User: How does an antibody grip a largely helical surface where histidines and charged side chains surround just a few hydrophobic ones? My target is a DUF2218 domain-containing protein from Aurantimicrobium.

Target sequence: MSDFTLSEHADISIERPERYGKQLASHISHKTEVSEIEGGWQAKIRTGEGKILPQTETLVLEAQAHDEETLAIVKDVLEHHLRKFAAKLEPFDVHWEKTSEV

Starting antibody Fv: VH: EVQLVESGAEVKKPGSSVKVSCKASGDTFSTKVFSWVRQAPGQGLEWMGGIFPGLGDTNYAQKFQGRVTITADESTSTAYMELSSLRSEDTAVYYCAREAKRDLETGRYIFALDVWGQGTTVTVSS VL: QSALTQPASVSGSLGQSVTISCTGSSSDIGGGGYVSWYQQHPGKAPNLMIYDTTRASGVSNRFSGSKSGNTASLTISGLQAEDEADYYCSSLDSGNNYVFGGGTKLTVL

Backbone model:
């Protein structure tokens, strides 16, 4: 149950999204709390939260926080490590969009 | 303007340790990756390792694994590199450098070191 | 471990072009590997010139980078005296750590 006021997501076209999602979650788990959730993993990053949600042909990353500085750190932790692990793949775009409230 | 300012020159004896600091200004610390690169006299550049302060994880070159420790202090925007069991061949200039996050014109993530400190000379002599 | 190989020196006359090569393994340079180039004048820190195939901010269009197979190349056209420096290539190795080439001394004749 999260009451984060800021939320963004990125839908990333990448090969083997589950393989890279698992690698990302595994790496982060050495530094902070990571839980399995339906569809992927959830990580505590500072006072914010990241989600790693592999789909069939995309990897979805979600970042949530109470302030913009923390949100930027969550996004950067997810994106930086994904790009490092996937550095030998052809370049791929990461575009963060605000997540609409429901 | 982003700047990296390193601590002053050091003279050390073999077997001792050195800790070099790298203070970042311009409000870039928590969202960037910081690397340490050394250069012995008349020699080329040699990457030692780096840290991502946002998660606190580090990578080290195999050659330095076990002798180098890189840390970061977000409250002072300062990265540190400590090299232990010093030998004469560790005499070098030690640079800190920042990994660029994203090219603003193209949007591509950059795997390159775009801002460098002035270098710290460490001399190891008996 | 994989090393990036550069010629120890190259030379060219004012106004001409030179090319500095950087050869590595398929894992370091081949495929989608990123290769960067740095210029270093004596007594100064290195300066990023090229990352992948893009010029760093403020770098003259006389500098260009390219890659073919396992070899990356830095080409400097219209050589000027200020181009006399050491040049280093860099990439990520198979463990996602930075590696540097041995460096190339450019002499402008």

Reply: It has to repay the cost of stripping water from polar groups with well-placed partners and close packing. All structures and outcomes here are computed predictions, untested by experiment. Numbering is sequential along each chain, and antibody residues are marked heavy or light. Each round compares one mutation with the reference, the best design so far.

User: Heavy Tyr109 in CDR-H3 hydrogen-bonds to target His80 and rests against His80 and Arg83. How does Tyr109Ser fare against the start?

Reply: It is predicted to fare better and becomes the reference. Serine gives up the ring's contacts and hydrogen-bonds to target Arg83. A smaller side chain may fit more easily here.

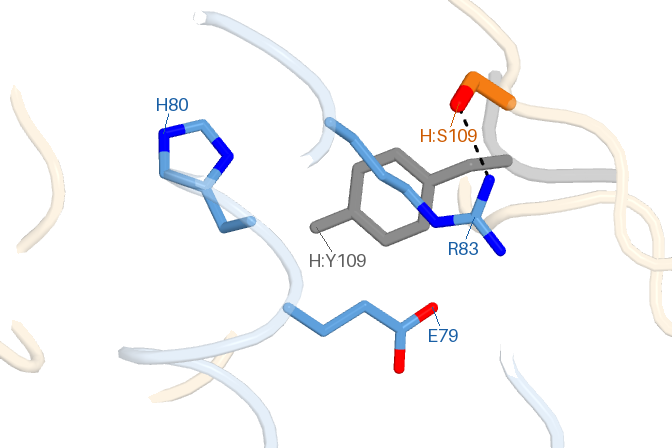
Heavy Tyr109Ser, with the old side chain gray, the new one orange, and target Glu79, His80 and Arg83 blue. These views use one predicted model apiece and draw its polar contacts as dashes; some don't hold up in repeat predictions, and the text doesn't count them.

User: Heavy Gly56 in CDR-H2 hydrogen-bonds through its backbone to target Lys31. Might Gly56Glu bind more poorly?

Reply: Yes, far poorer binding is expected. That bond survives and light Asp28 gains a backbone bond to target Lys88, but heavy Leu55 loses its packing against target Ile28 and His81. The loop may need glycine's flexibility to seat that leucine.

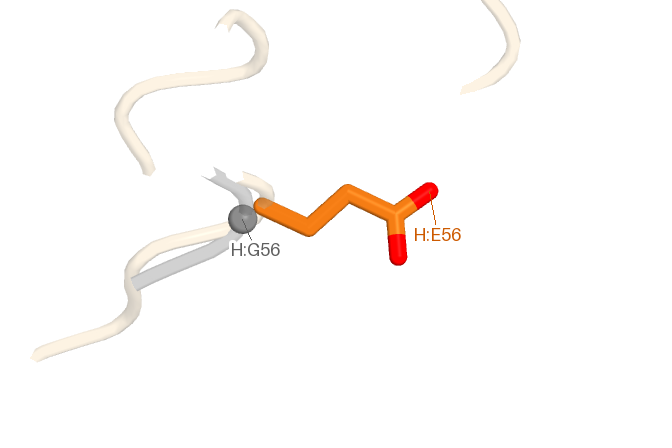
Heavy Gly56Glu, with no target residue near enough to draw.

User: The backbone of light Leu92 in CDR-L3 bonds to target Lys88. Would dropping Leu92Val mean missing a better binder?

Reply: No, drop it; predicted binding declines sharply. The variant cannot be placed reliably on the target, so its contacts are unknown. Valine's branching next to the backbone might distort the loop.

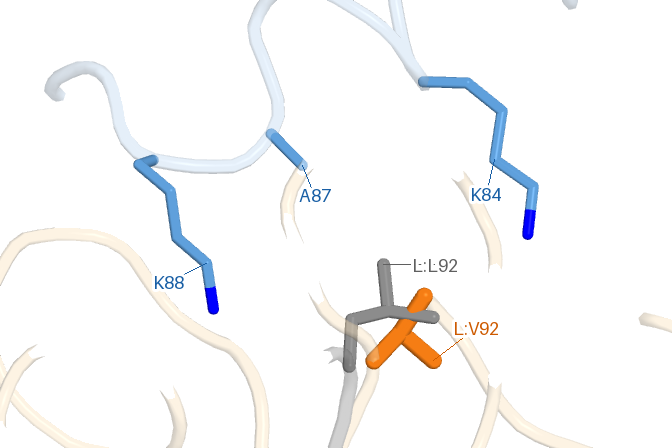
Light Leu92Val overlaid on the reference pose, with target Lys84, Ala87 and Lys88.

User: Light Asn96 in CDR-L3 lies against target Lys84 and hydrogen-bonds to its backbone. Say whether Asn96Asp hurts or helps.

Reply: It hurts predicted binding badly. The packing remains but the hydrogen bond disappears, probably because aspartate lacks the amide that can donate to a backbone carbonyl.

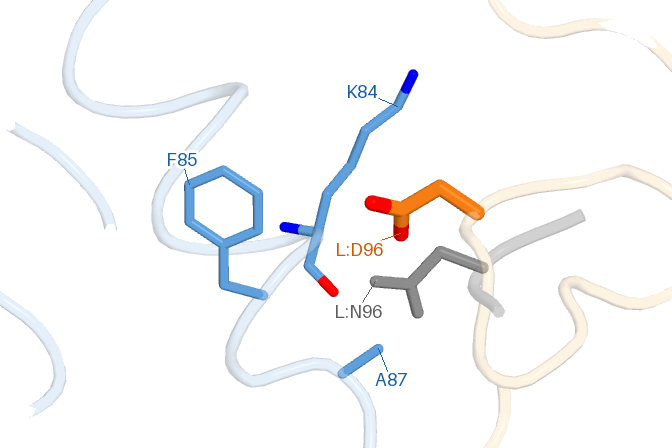
Light Asn96Asp beside target Lys84, Phe85 and Ala87.

User: Heavy Ser109 hydrogen-bonds to target Arg83. How does Ser109Gly compare with the reference?

Reply: About equally in the predictions, so serine stays. Glycine only grazes target Arg83, suggesting that removing tyrosine's bulk matters more than adding serine's bond.

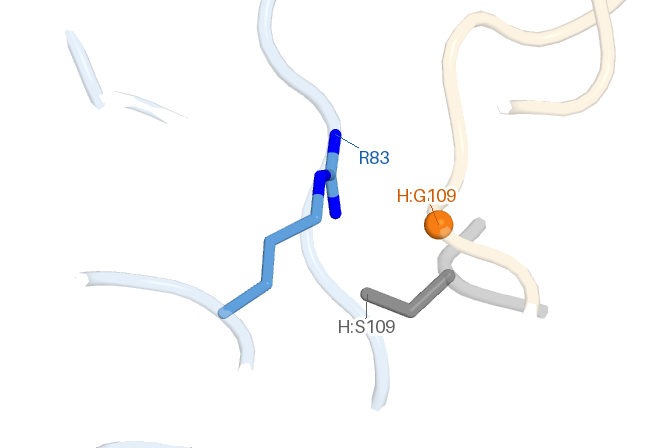
Heavy Ser109Gly beside target Arg83.

User: Heavy Asp57 in CDR-H2 sits against target His27, Lys31 and His81, hydrogen-bonding to both histidines. Should I expect weaker binding from Asp57Asn?

Reply: Yes, much weaker binding is predicted, and no dependable pose emerges. Asparagine is nearly the same size, so these histidines and the lysine probably favor the carboxylate's charge and paired acceptor oxygens.

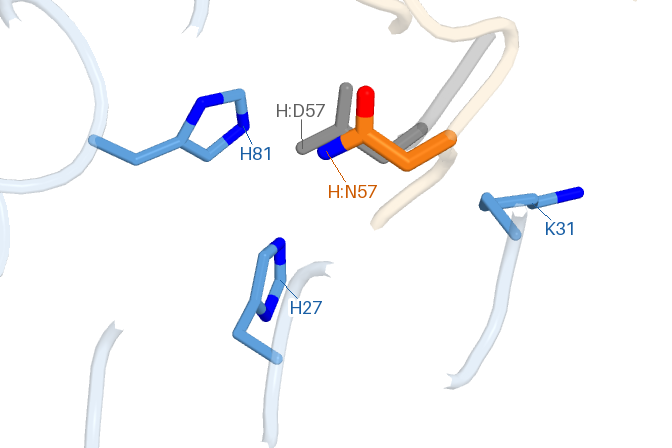
Heavy Asp57Asn with target His27, Lys31 and His81.

User: Heavy Phe111 in CDR-H3 lies across target Arg83, Lys84 and Ala87. I'm tempted to skip Phe111Tyr. Would I miss a better binder?

Reply: No, modelled binding falls steeply. The variant's placement is uncertain, so I can only suggest that the added hydroxyl is hard to accommodate.

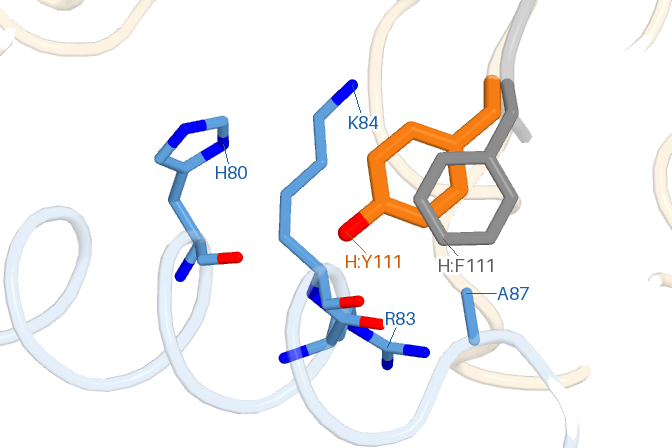
Heavy Phe111Tyr overlaid on the reference pose, with target His80, Arg83, Lys84 and Ala87.

User: Heavy Lys32 in CDR-H1 makes no lasting contact with the target. Does Lys32Arg hurt or help?

Reply: It helps predicted binding and joins heavy Tyr109Ser in the reference. Arginine has no consistent target partner either, so the contacts don't explain the gain.

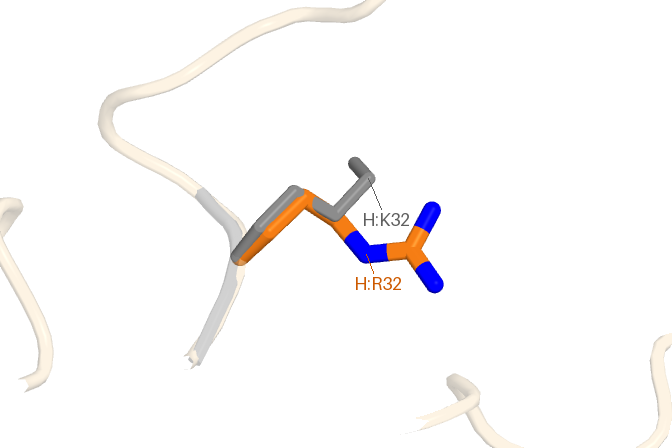
Heavy Lys32Arg, with no target residue within drawing range.

User: Back to heavy Ser109 and its hydrogen bond to target Arg83. How does Ser109Asp fare?

Reply: It is predicted to fare worse. Aspartate packs against target Arg83 and forms a salt bridge with it, while heavy Ser30 loses touch with target Ile73. The bridge may not repay the cost of dehydrating a new charge.

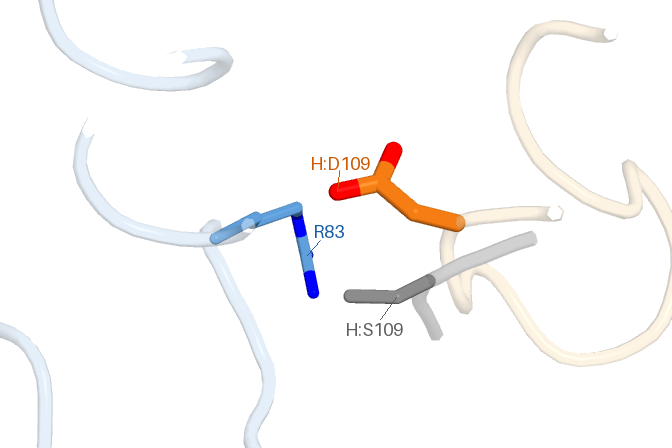
Heavy Ser109Asp next to target Arg83.

User: Heavy Phe52 in CDR-H2 nestles among target Asp76, Val77, His80 and His81. Might Phe52Lys bind more poorly?

Reply: Yes, far poorer binding is expected, with no trustworthy pose. A flexible, charged chain probably cannot replace a flat ring against valine and histidines.

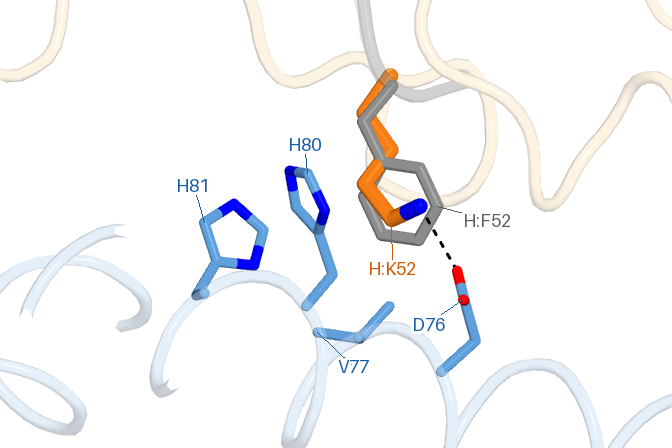
Heavy Phe52Lys with target Asp76, Val77, His80 and His81.

User: Heavy Lys101 in CDR-H3 forms a salt bridge with target Asp76. Would omitting Lys101Trp cost me a better binder?

Reply: No, predicted binding is about the same, so lysine stays. Tryptophan spreads over target Asp76, Glu79 and His80, and that packing plausibly offsets the lost bridge.

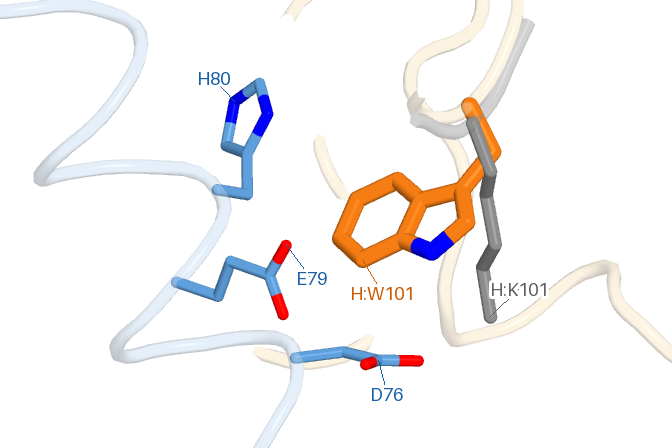
Heavy Lys101Trp with target Asp76, Glu79 and His80.

User: Light Asp28 in CDR-L1 just brushes target Lys88. Say whether Asp28Ser hurts or helps.

Reply: Neither, by prediction, and the reference stands. Serine's contact is equally faint, which may explain the tolerance. Elsewhere, light Asp93 gains a backbone bond to target Lys88, and heavy Glu99 loses its salt bridge with target Lys84.

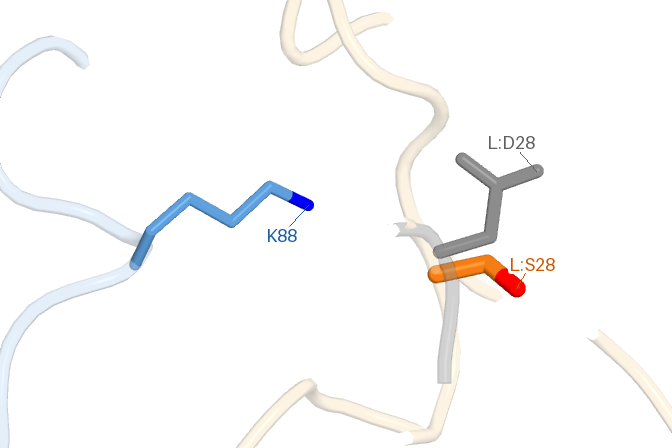
Light Asp28Ser near target Lys88.

User: With heavy Arg32 now in place, heavy Phe111 still covers target Arg83, Lys84 and Ala87. How does Phe111Tyr fare in this background?

Reply: It is predicted to fare worse than the reference. Tyrosine keeps only the Ala87 contact. Light Tyr34 gains a bond to that target residue's backbone, but heavy Val33, Glu99 and Ser109 lose their respective interactions with target His80, Lys84 and Arg83. Making room for the hydroxyl seems to shift the interface.

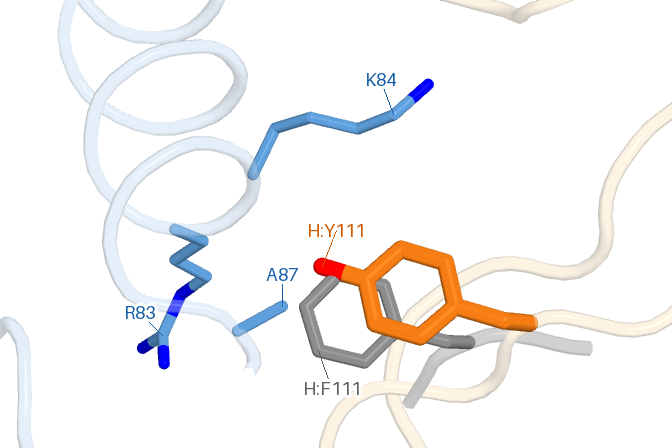
Heavy Phe111Tyr with target Arg83, Lys84 and Ala87.

User: Heavy Phe52 contacts target Asp76, Val77, His80 and His81. Might Phe52Arg weaken binding?

Reply: Yes, a large loss is predicted, without a settled pose. As with lysine, the likely trouble is trading aromatic packing for a partly buried charge.

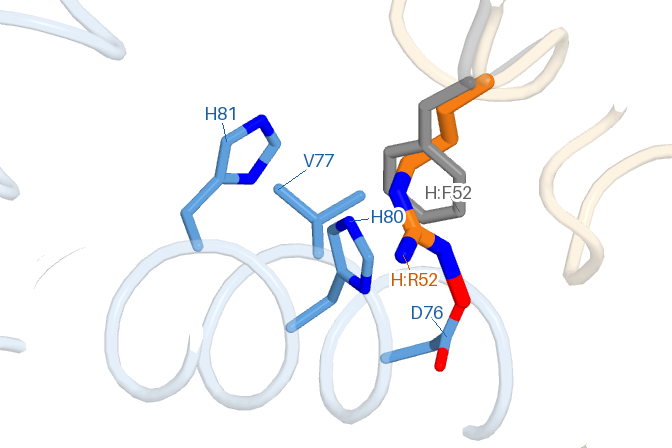
Heavy Phe52Arg with target Asp76, Val77, His80 and His81.

User: Heavy Arg102 in CDR-H3 leans on target Glu79, forming a salt bridge, and on the like-charged target Arg83. If I drop Arg102Phe, do I miss a better binder?

Reply: No, drop it; computed binding declines. Phenylalanine scarcely reaches either residue, although heavy Ser109 gains packing against target Arg83. The lost contacts apparently outweigh any relief from repulsion.

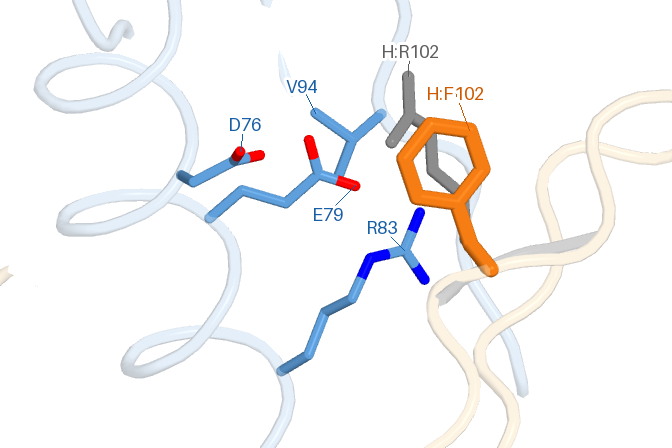
Heavy Arg102Phe with target Asp76, Glu79, Arg83 and Val94.

User: Take heavy Phe52 again, against target Asp76, Val77, His80 and His81. Does Phe52Tyr hurt or help?

Reply: It helps predicted binding and enters the reference. The ring keeps its packing, while tyrosine adds hydrogen bonds to target Asp76 and to the backbone of Asp76 and Val77. These probably outweigh what is lost: heavy Val33's packing against target His80, heavy Arg102's bridge to target Glu79, and heavy Gly107's backbone bond to target Arg83.

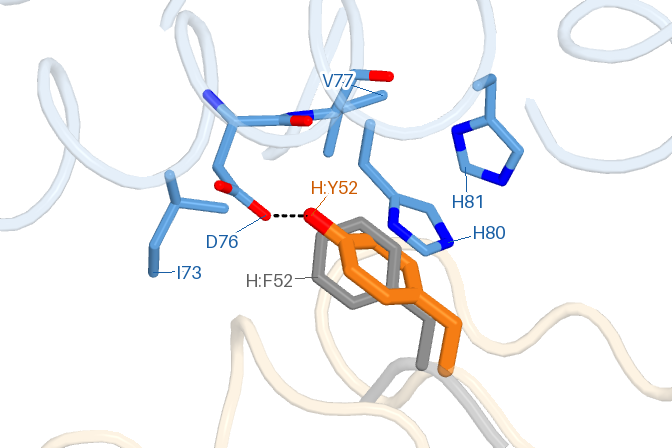
Heavy Phe52Tyr with target Ile73, Asp76, Val77, His80 and His81.

User: Light Ser27 in CDR-L1 bonds through its backbone to target Lys88. How does Ser27Tyr fare?

Reply: About equally in the predictions, so it is not carried forward. The bond persists, the ring meets target Lys88, and heavy Arg102 regains its bridge to target Glu79. The side chain here may matter little beside the backbone contact.

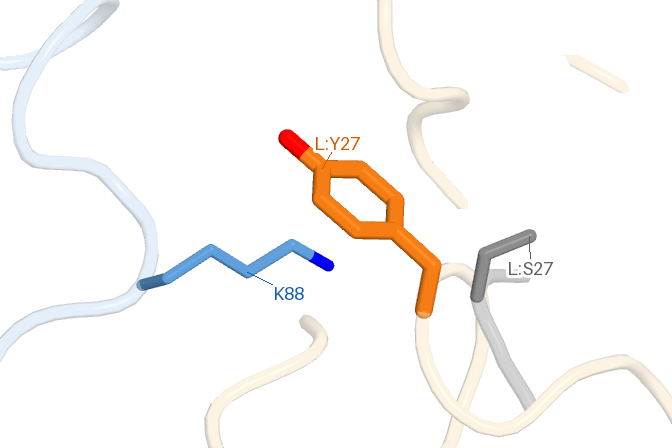
Light Ser27Tyr beside target Lys88.

User: Which design ranks highest overall?

Reply: The one with heavy Lys32Arg + Phe52Tyr + Tyr109Ser. It is predicted to bind far better than the start, and its interface is modelled with confidence.

Its sequence: VH: EVQLVESGAEVKKPGSSVKVSCKASGDTFSTRVFSWVRQAPGQGLEWMGGIYPGLGDTNYAQKFQGRVTITADESTSTAYMELSSLRSEDTAVYYCAREAKRDLETGRSIFALDVWGQGTTVTVSS VL: QSALTQPASVSGSLGQSVTISCTGSSSDIGGGGYVSWYQQHPGKAPNLMIYDTTRASGVSNRFSGSKSGNTASLTISGLQAEDEADYYCSSLDSGNNYVFGGGTKLTVL

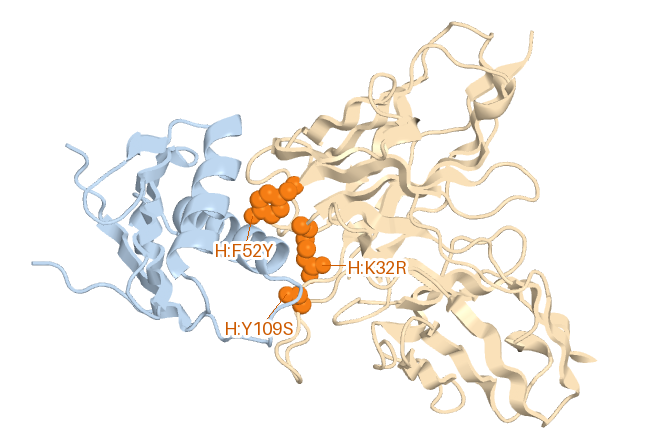
The whole complex, with the target pale blue, the antibody pale orange, and side chains that differ from the start as orange spheres.

User: What does this target want from a binder?

Reply: The predictions favor an interface built around heavy CDR-H2. They call for an aromatic ring at heavy 52, preferably tyrosine, whose hydroxyl can bond to the target helix at Asp76 and Val77. They also favor aspartate at heavy 57, facing target His27 and His81, and glycine at heavy 56, beside the hydrophobic contacts of heavy Leu55. Around target Lys84 to Lys88, they prefer phenylalanine at heavy 111, leucine at light 92 and asparagine's amide at light 96.

Heavy 109 does best small and uncharged, heavy 102 prefers arginine to phenylalanine, and heavy 32 prefers arginine to lysine for no evident reason. Heavy 101, light 27 and light 28 tolerate the replacements tried.

The predictions argue against positive charge at heavy 52, a neutral amide at heavy 57, a hydroxyl on the heavy 111 ring, valine at light 92, and new carboxylates at heavy 56, heavy 109 or light 96, even with a target lysine or arginine nearby.